A tyrosine on one of the target's strands meets a helix of the starting binder on one side of its interface with that helix's neighbor also in reach. The target is an SGNH hydrolase-type esterase domain-containing protein from Platyhelminthes, and the binder is a 68-residue minibinder. All structures and changes in binding described here are computational predictions, not measurements.

Target sequence: MAADVPSQPEDPEGHGSWLSQHTRFVCQAKEREPDVLLIGDSVLSNFQHSYSYKQYIEPLHCLNFSIQNDQTQNVLWRILNGELDEIKVKVIVLAVGTHNKHSANEICAGIKKIIQVIKEKQPTAYIIVMVSQNYTTFNMYFL

Starting binder: MDDDESVFVVEPVEGSNEFIAVPSKPDQSENVKAALRAAEEIVKEHKDLSPEERTFLYVAVVIRELAR

That tyrosine, Y126, touches binder V32 in helix 1 and L66 in helix 2. Helix 2 also covers a largely hydrophobic patch that includes target V36, F47, Y56, I57, V93 and M130. Mutations are always in the binder, and each mutant is compared with the baseline, the best design so far.

## Position 28

Q28→N shortens a helix 1 glutamine that only grazes target F142. Predicted binding is essentially unchanged. The pose shifts and the asparagine finds no steady partner, so there was probably little to lose. The starting design remains the baseline.

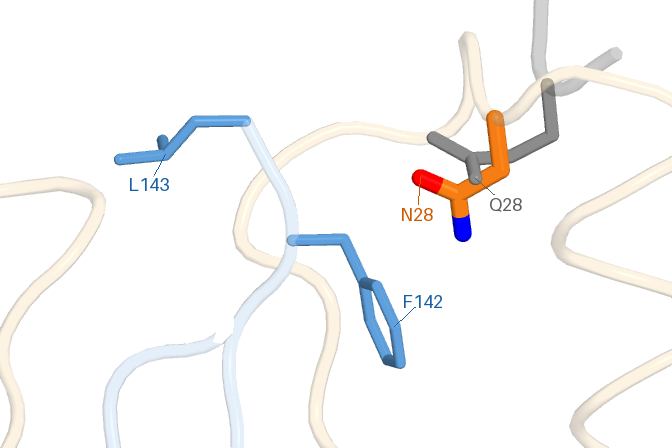
Q28→N near target F142 and L143, with the old side chain gray, the new one orange and target residues blue. Here and below, any dashes link polar atoms that lie close in one sampled model; some don't hold up in repeat predictions, and the text doesn't count them.

## Positions 2, 10 and 12

In D2→G/V10→Y/P12→A, the two loop residues start without steady contacts, while V10 on strand 1 brushes target C108 and K112. The mutant is predicted to bind about as well as the baseline and is not kept. In a shifted pose, Y10 packs on target N105, A12 grazes Q133 and G2 stays free. Gains on target C108, K112 and V131 may be offset by losses on M130 and L143.

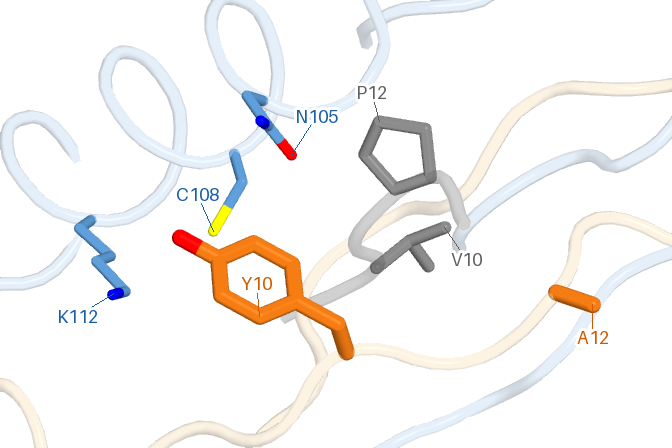
V10→Y/P12→A near target N105, C108 and K112, with the old binder laid onto the new pose.

## Positions 11, 19 and 24

E11→R/F19→T/S24→H changes a loop residue and two on strand 2, of which only F19 has a steady contact, with target A104. Again the model predicts no real change, and the baseline stands. The binder repositions: R11 packs on target V131, while T19 and H24 have no steady partners. Binder D4 forms a salt bridge with target K119 and binder S6 pairs with the backbone of I127, but these bring no net gain.

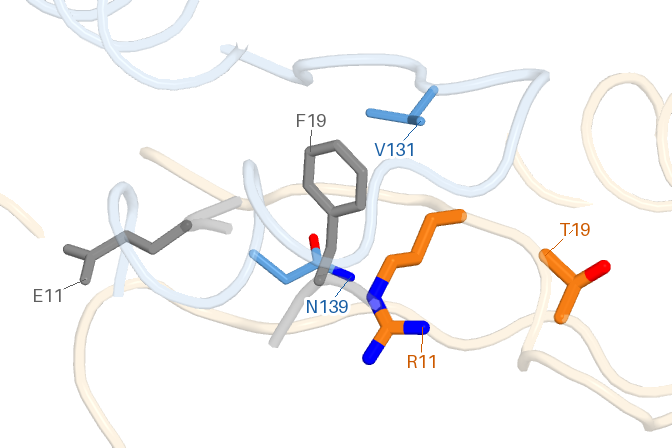
E11→R/F19→T near target V131 and N139, with the old binder laid onto the new pose.

## Position 23

P23→L replaces a strand 2 proline that lightly touches target F142. This is predicted to strengthen binding greatly, and the mutant becomes the baseline.

The pose shifts, and L23 packs on target I115 and I127 while forming a backbone-to-backbone hydrogen bond with I127. Proline lacks an amide hydrogen, so removing it probably lets the strand pair with the target's, and leucine adds hydrophobic packing. Elsewhere, binder E5 gains a salt bridge with target K119, V7 takes over from F8 against target L143, and V9 reaches target Y135.

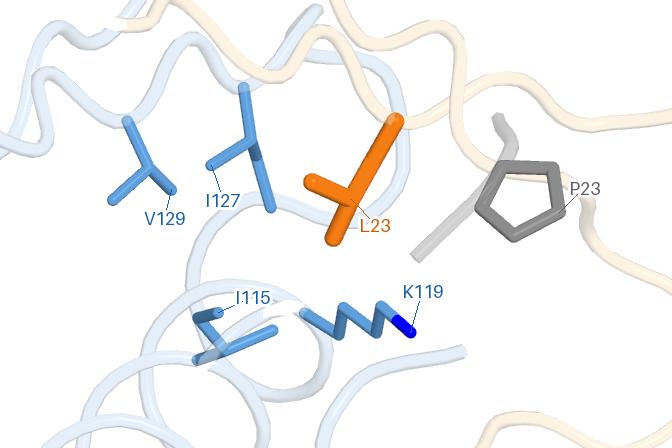
P23→L with target I115, K119, I127 and V129, the old binder laid onto the new pose.

## Position 63

I63→V trims a helix 2 residue seated among target V36, F47, I57 and V93. The predicted effect is negligible, and I63 stays. Valine keeps target V36 and I57 and trades the others for V91, suggesting that this patch accepts either branched side chain.

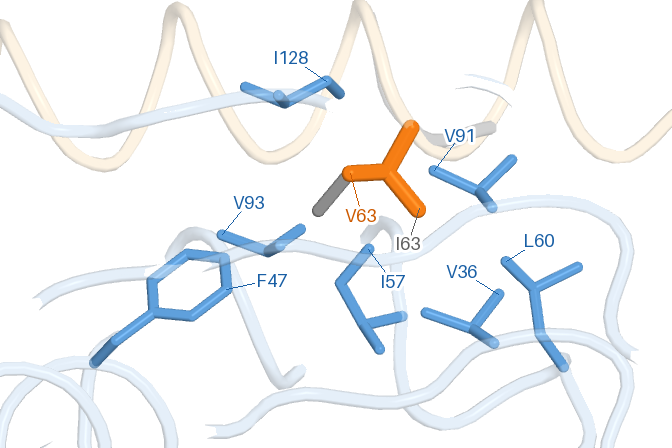
I63→V among target V36, F47, I57, V91 and V93.

## Positions 2, 56 and 66

D2→Q/F56→W/L66→M alters an aspartate that skims target K119, a helix 2 ring packed on target N46, F47, S50 and M130, and the leucine on Y126. Together they are predicted to weaken binding and are dropped.

W56 keeps the old contacts and adds target V43, M66 stays on Y126, and Q2 has no steady partner. Despite some new contacts, binder E5, V7 and V9 lose their hold on the target. Those losses may explain the result, though no single mutation can be blamed.

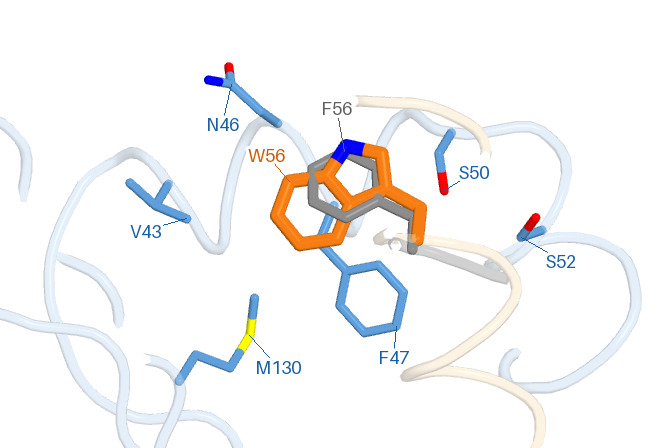
F56→W with target V43, N46, F47, S50 and M130.

## Positions 31, 53 and 56

N31→D/E53→Y/F56→Y changes two hydrogen-bonding residues, N31 at target Y126 and E53 at target S52, along with the ring beside target F47. Predicted binding holds level, so the baseline is retained. Binder D31 and Y53 now barely reach their partners, and the tyrosine at 56 loses target M130 but keeps its other contacts. The lost hydrogen bonds seem dispensable, perhaps because water can satisfy such polar groups.

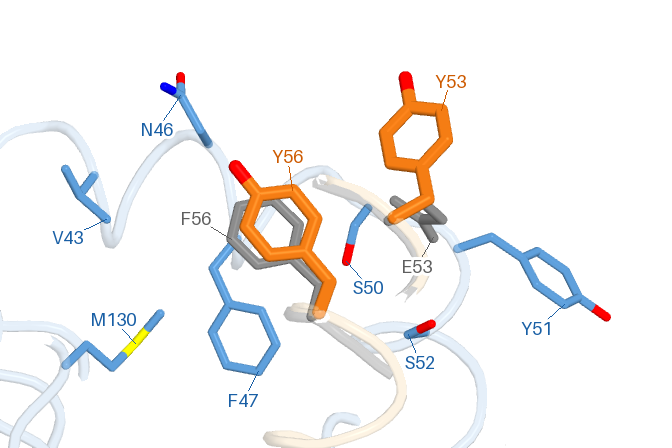
E53→Y/F56→Y near target N46, F47, S50, S52 and M130.

## Position 32

V32→F enlarges the helix 1 residue that rests on target Y126. The model predicts that this weakens binding sharply, and it is discarded. F32 makes no steady target contact. Binder V7 and V9 also lose their packing, and D4 replaces E5 at target K119. The ring is probably too bulky for this spot and disturbs the fit farther away.

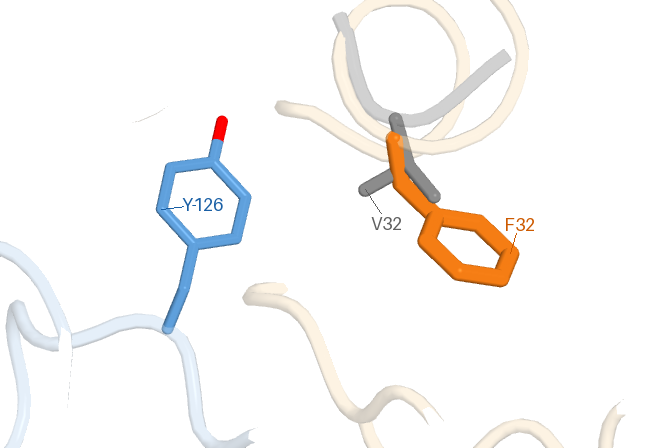
V32→F beside target Y126.

## Position 57

L57→S replaces a helix 2 leucine that packs on target S52 and Y56 and hydrogen-bonds to S52 through its backbone. No clear difference in binding is predicted, and leucine stays. Serine gives up the packing but keeps the backbone bond and adds another hydrogen bond to S52, plausibly an even exchange.

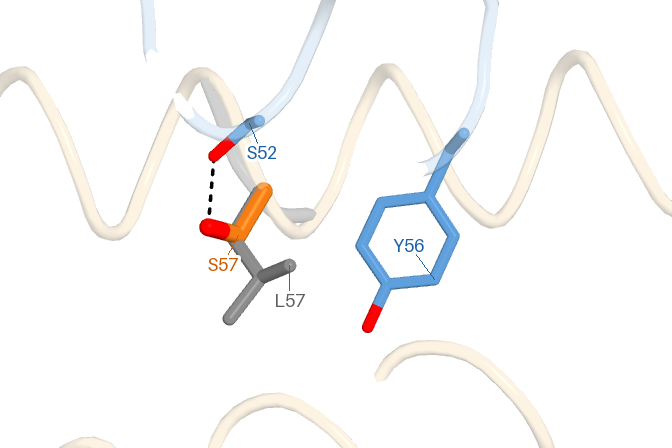
L57→S beside target S52 and Y56.

## Position 23 again

L23→M changes the residue that packs on target I115 and I127 and pairs with the I127 backbone. The two designs are predicted to bind alike, so L23 is retained. Methionine preserves the backbone bond and the I115 contact, and packs on target F142 in place of I127. This supports the idea that a pairing backbone and a hydrophobic side chain matter more than exact shape.

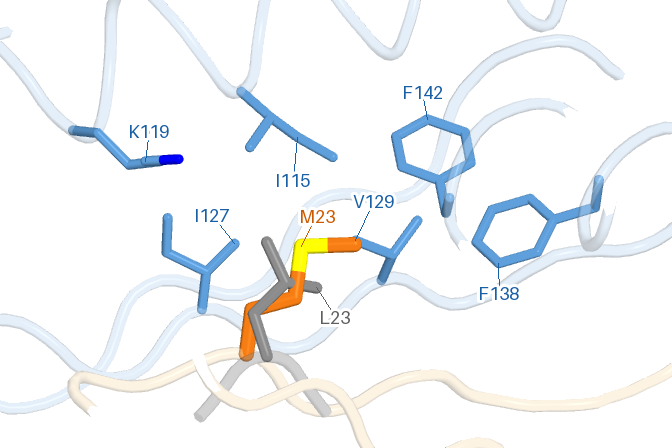
L23→M with target I115, I127, V129 and F142.

## Position 60

A60→I adds bulk where helix 2 lies against target F47, S52, Y56 and I57. It is predicted to weaken binding and is not kept. Isoleucine retains those contacts and adds target Y53, but binder L57 loses its backbone bond to target S52, and binder V61 leaves target Y56. The larger side chain likely props the helix away from the surface.

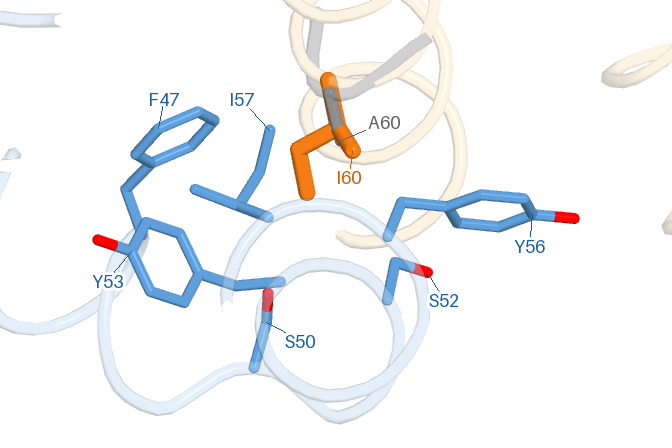
A60→I among target F47, S52, Y53, Y56 and I57.

## Positions 19, 32 and 59

F19→L/V32→I/V59→L spans strand 2 and both helices. In the baseline, F19 pairs with the backbone of target V131 and packs on Y135, V32 touches target Y126, and V59 touches target M130. The combination is predicted to strengthen binding and becomes the new baseline.

L19 keeps the backbone bond and packs on target V131 and Q133. I32 stays on Y126, which phenylalanine did not, and L59 reaches target F47 and V93. Binder N17 gains packing on target Q133 and a hydrogen bond to N134, while binder V9 leaves Y135. Better-fitting aliphatic side chains are a plausible cause, but the credit cannot be divided among them.

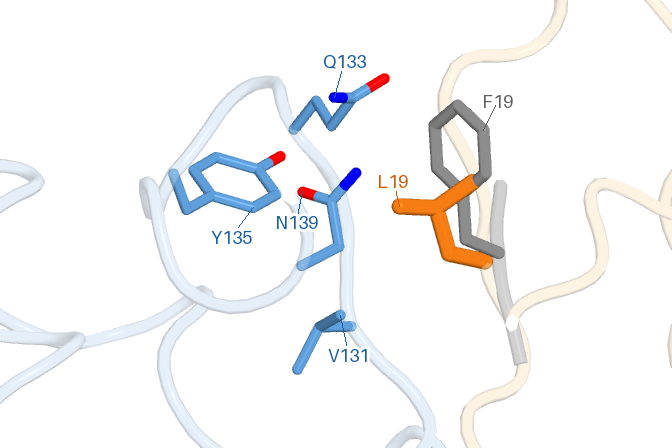
F19→L with target V131, Q133, Y135 and N139.

## Positions 20, 66 and 68

I20→F/L66→I/R68→N involves a strand 2 residue grazing target I128 and V129, the leucine on Y126, and the terminal arginine brushing target K90. Weaker binding is predicted, and the baseline holds. F20 packs on target I128, I66 adds V91, and N68 has no steady contact. These gains may be outweighed by the loss of binder N17's bond to target N134, L19's packing on Q133 and L59's on V93.

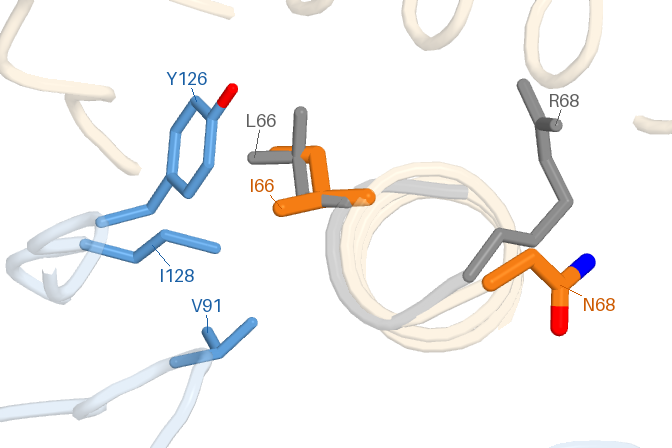
L66→I/R68→N near target V91, Y126 and I128.

## Position 18

E18→D shortens a strand 2 glutamate that packs on target S132 and hydrogen-bonds to it. This leaves predicted binding much as it was, and E18 stays. Aspartate only skims target V131 and S132, so the glutamate's hydrogen bond appears to contribute little.

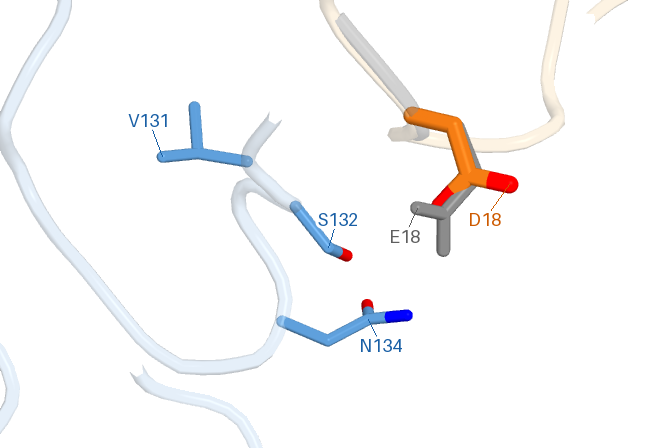
E18→D near target V131, S132 and N134.

## Positions 19, 66 and 67

L19→Y/L66→Y/A67→T replaces the leucine at target V131 and Q133, the leucine on Y126, and an alanine whose backbone bonds to target K90. The mutant is predicted to weaken binding severely and is set aside.

The pose shifts. Y19 loses the V131 backbone pairing, instead bonding to the backbone of target V96 and packing on A104, I107, I111 and V131. Y66 adds target V91, and T67 packs on K90 without the hydrogen bond. The E5 salt bridge and N17's contacts with target Q133 and N134 also vanish. The new packing probably cannot repay the disrupted strand pairing, though all three mutations may contribute.

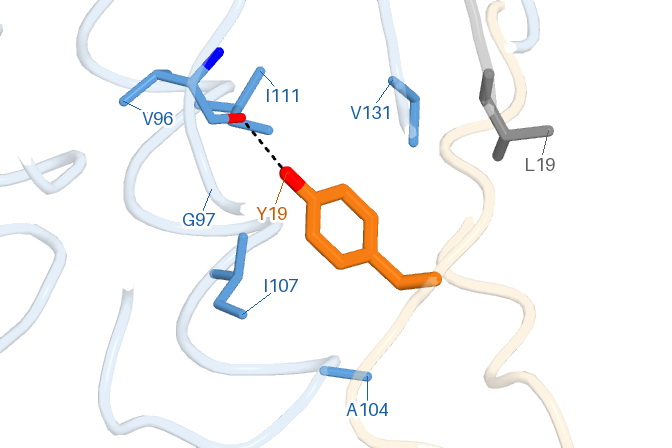
L19→Y with target V96, A104, I107, I111 and V131, the old binder laid onto the new pose.

## Positions 5, 19 and 57

E5→A/L19→F/L57→I changes the glutamate paired with target K119, the leucine at target V131 and Q133, and the leucine on target S52 and Y56. The changes are predicted to weaken binding, and none is carried forward.

A5 cannot form the salt bridge. F19 keeps its backbone bond but swaps target Q133 for Y135, and binder N17 loses its packing on Q133 and its bond to N134. The isoleucine at 57 only packs on target S52. Since serine was tolerated there, suspicion falls more on positions 5 and 19, without isolating either.

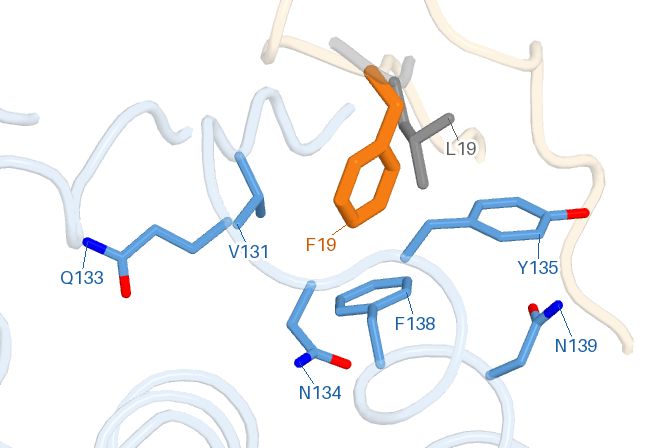
L19→F with target V131, Q133, N134 and Y135.

## Position 53

E53→H replaces a helix 2 glutamate that now only brushes target S50, Y51 and S52. The prediction is effectively a tie, so the baseline stays. Histidine barely reaches S52, consistent with a peripheral position.

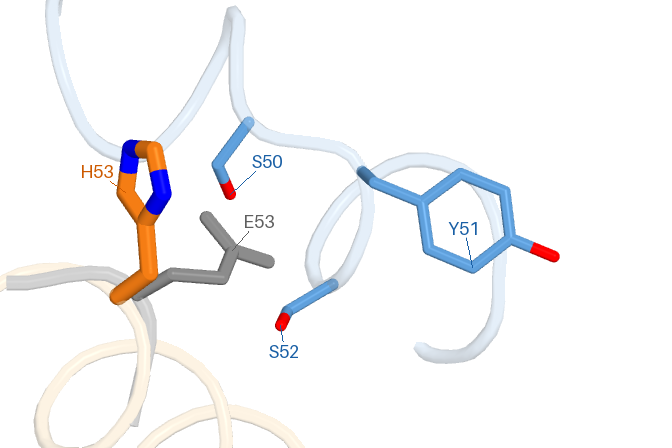
E53→H near target S50, Y51 and S52.

## What the target favors

The best design carries F19→L/P23→L/V32→I/V59→L. It is predicted to bind far more strongly than the start, with a confidently modelled interface.

Final binder: MDDDESVFVVEPVEGSNELIAVLSKPDQSENIKAALRAAEEIVKEHKDLSPEERTFLYLAVVIRELAR

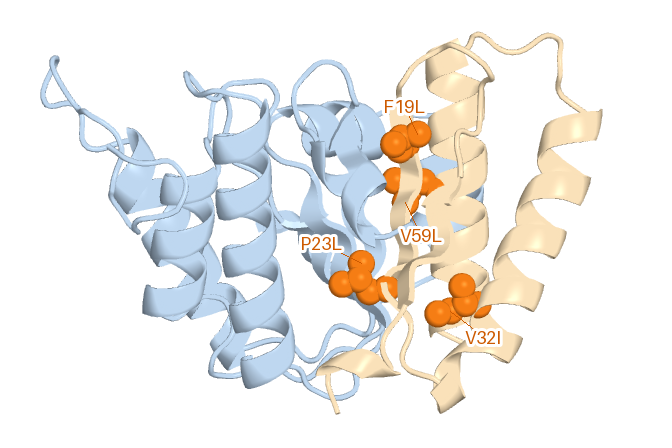
The final complex, with the target pale blue, the binder pale orange and side chains that differ from the start as orange spheres.

Above all, the predictions favor a binder strand that pairs with the target's, through backbone bonds from binder 23, 21 and 19 to target I127, V129 and V131. Position 23 suits leucine or methionine against target I115, and proline should be avoided. Leucine is the best-supported choice at 19, although it was only tested alongside other mutations. Binder E5 at target K119 and N17 at target Q133 and N134 are worth preserving, as their contacts repeatedly disappear in mutants with weaker predicted binding.

On the helices, the model favors valine or isoleucine at binder 32 against target Y126, with leucine retained at 66. The patch around target F47 takes an aromatic ring at binder 56, leucine at 59, a small alanine at 60, and isoleucine or valine at 63. Binder positions 18, 53 and 57 are more forgiving. The clearest things to avoid are phenylalanine at 32, isoleucine at 60, and added bulk that gains local contacts at the expense of backbone pairing.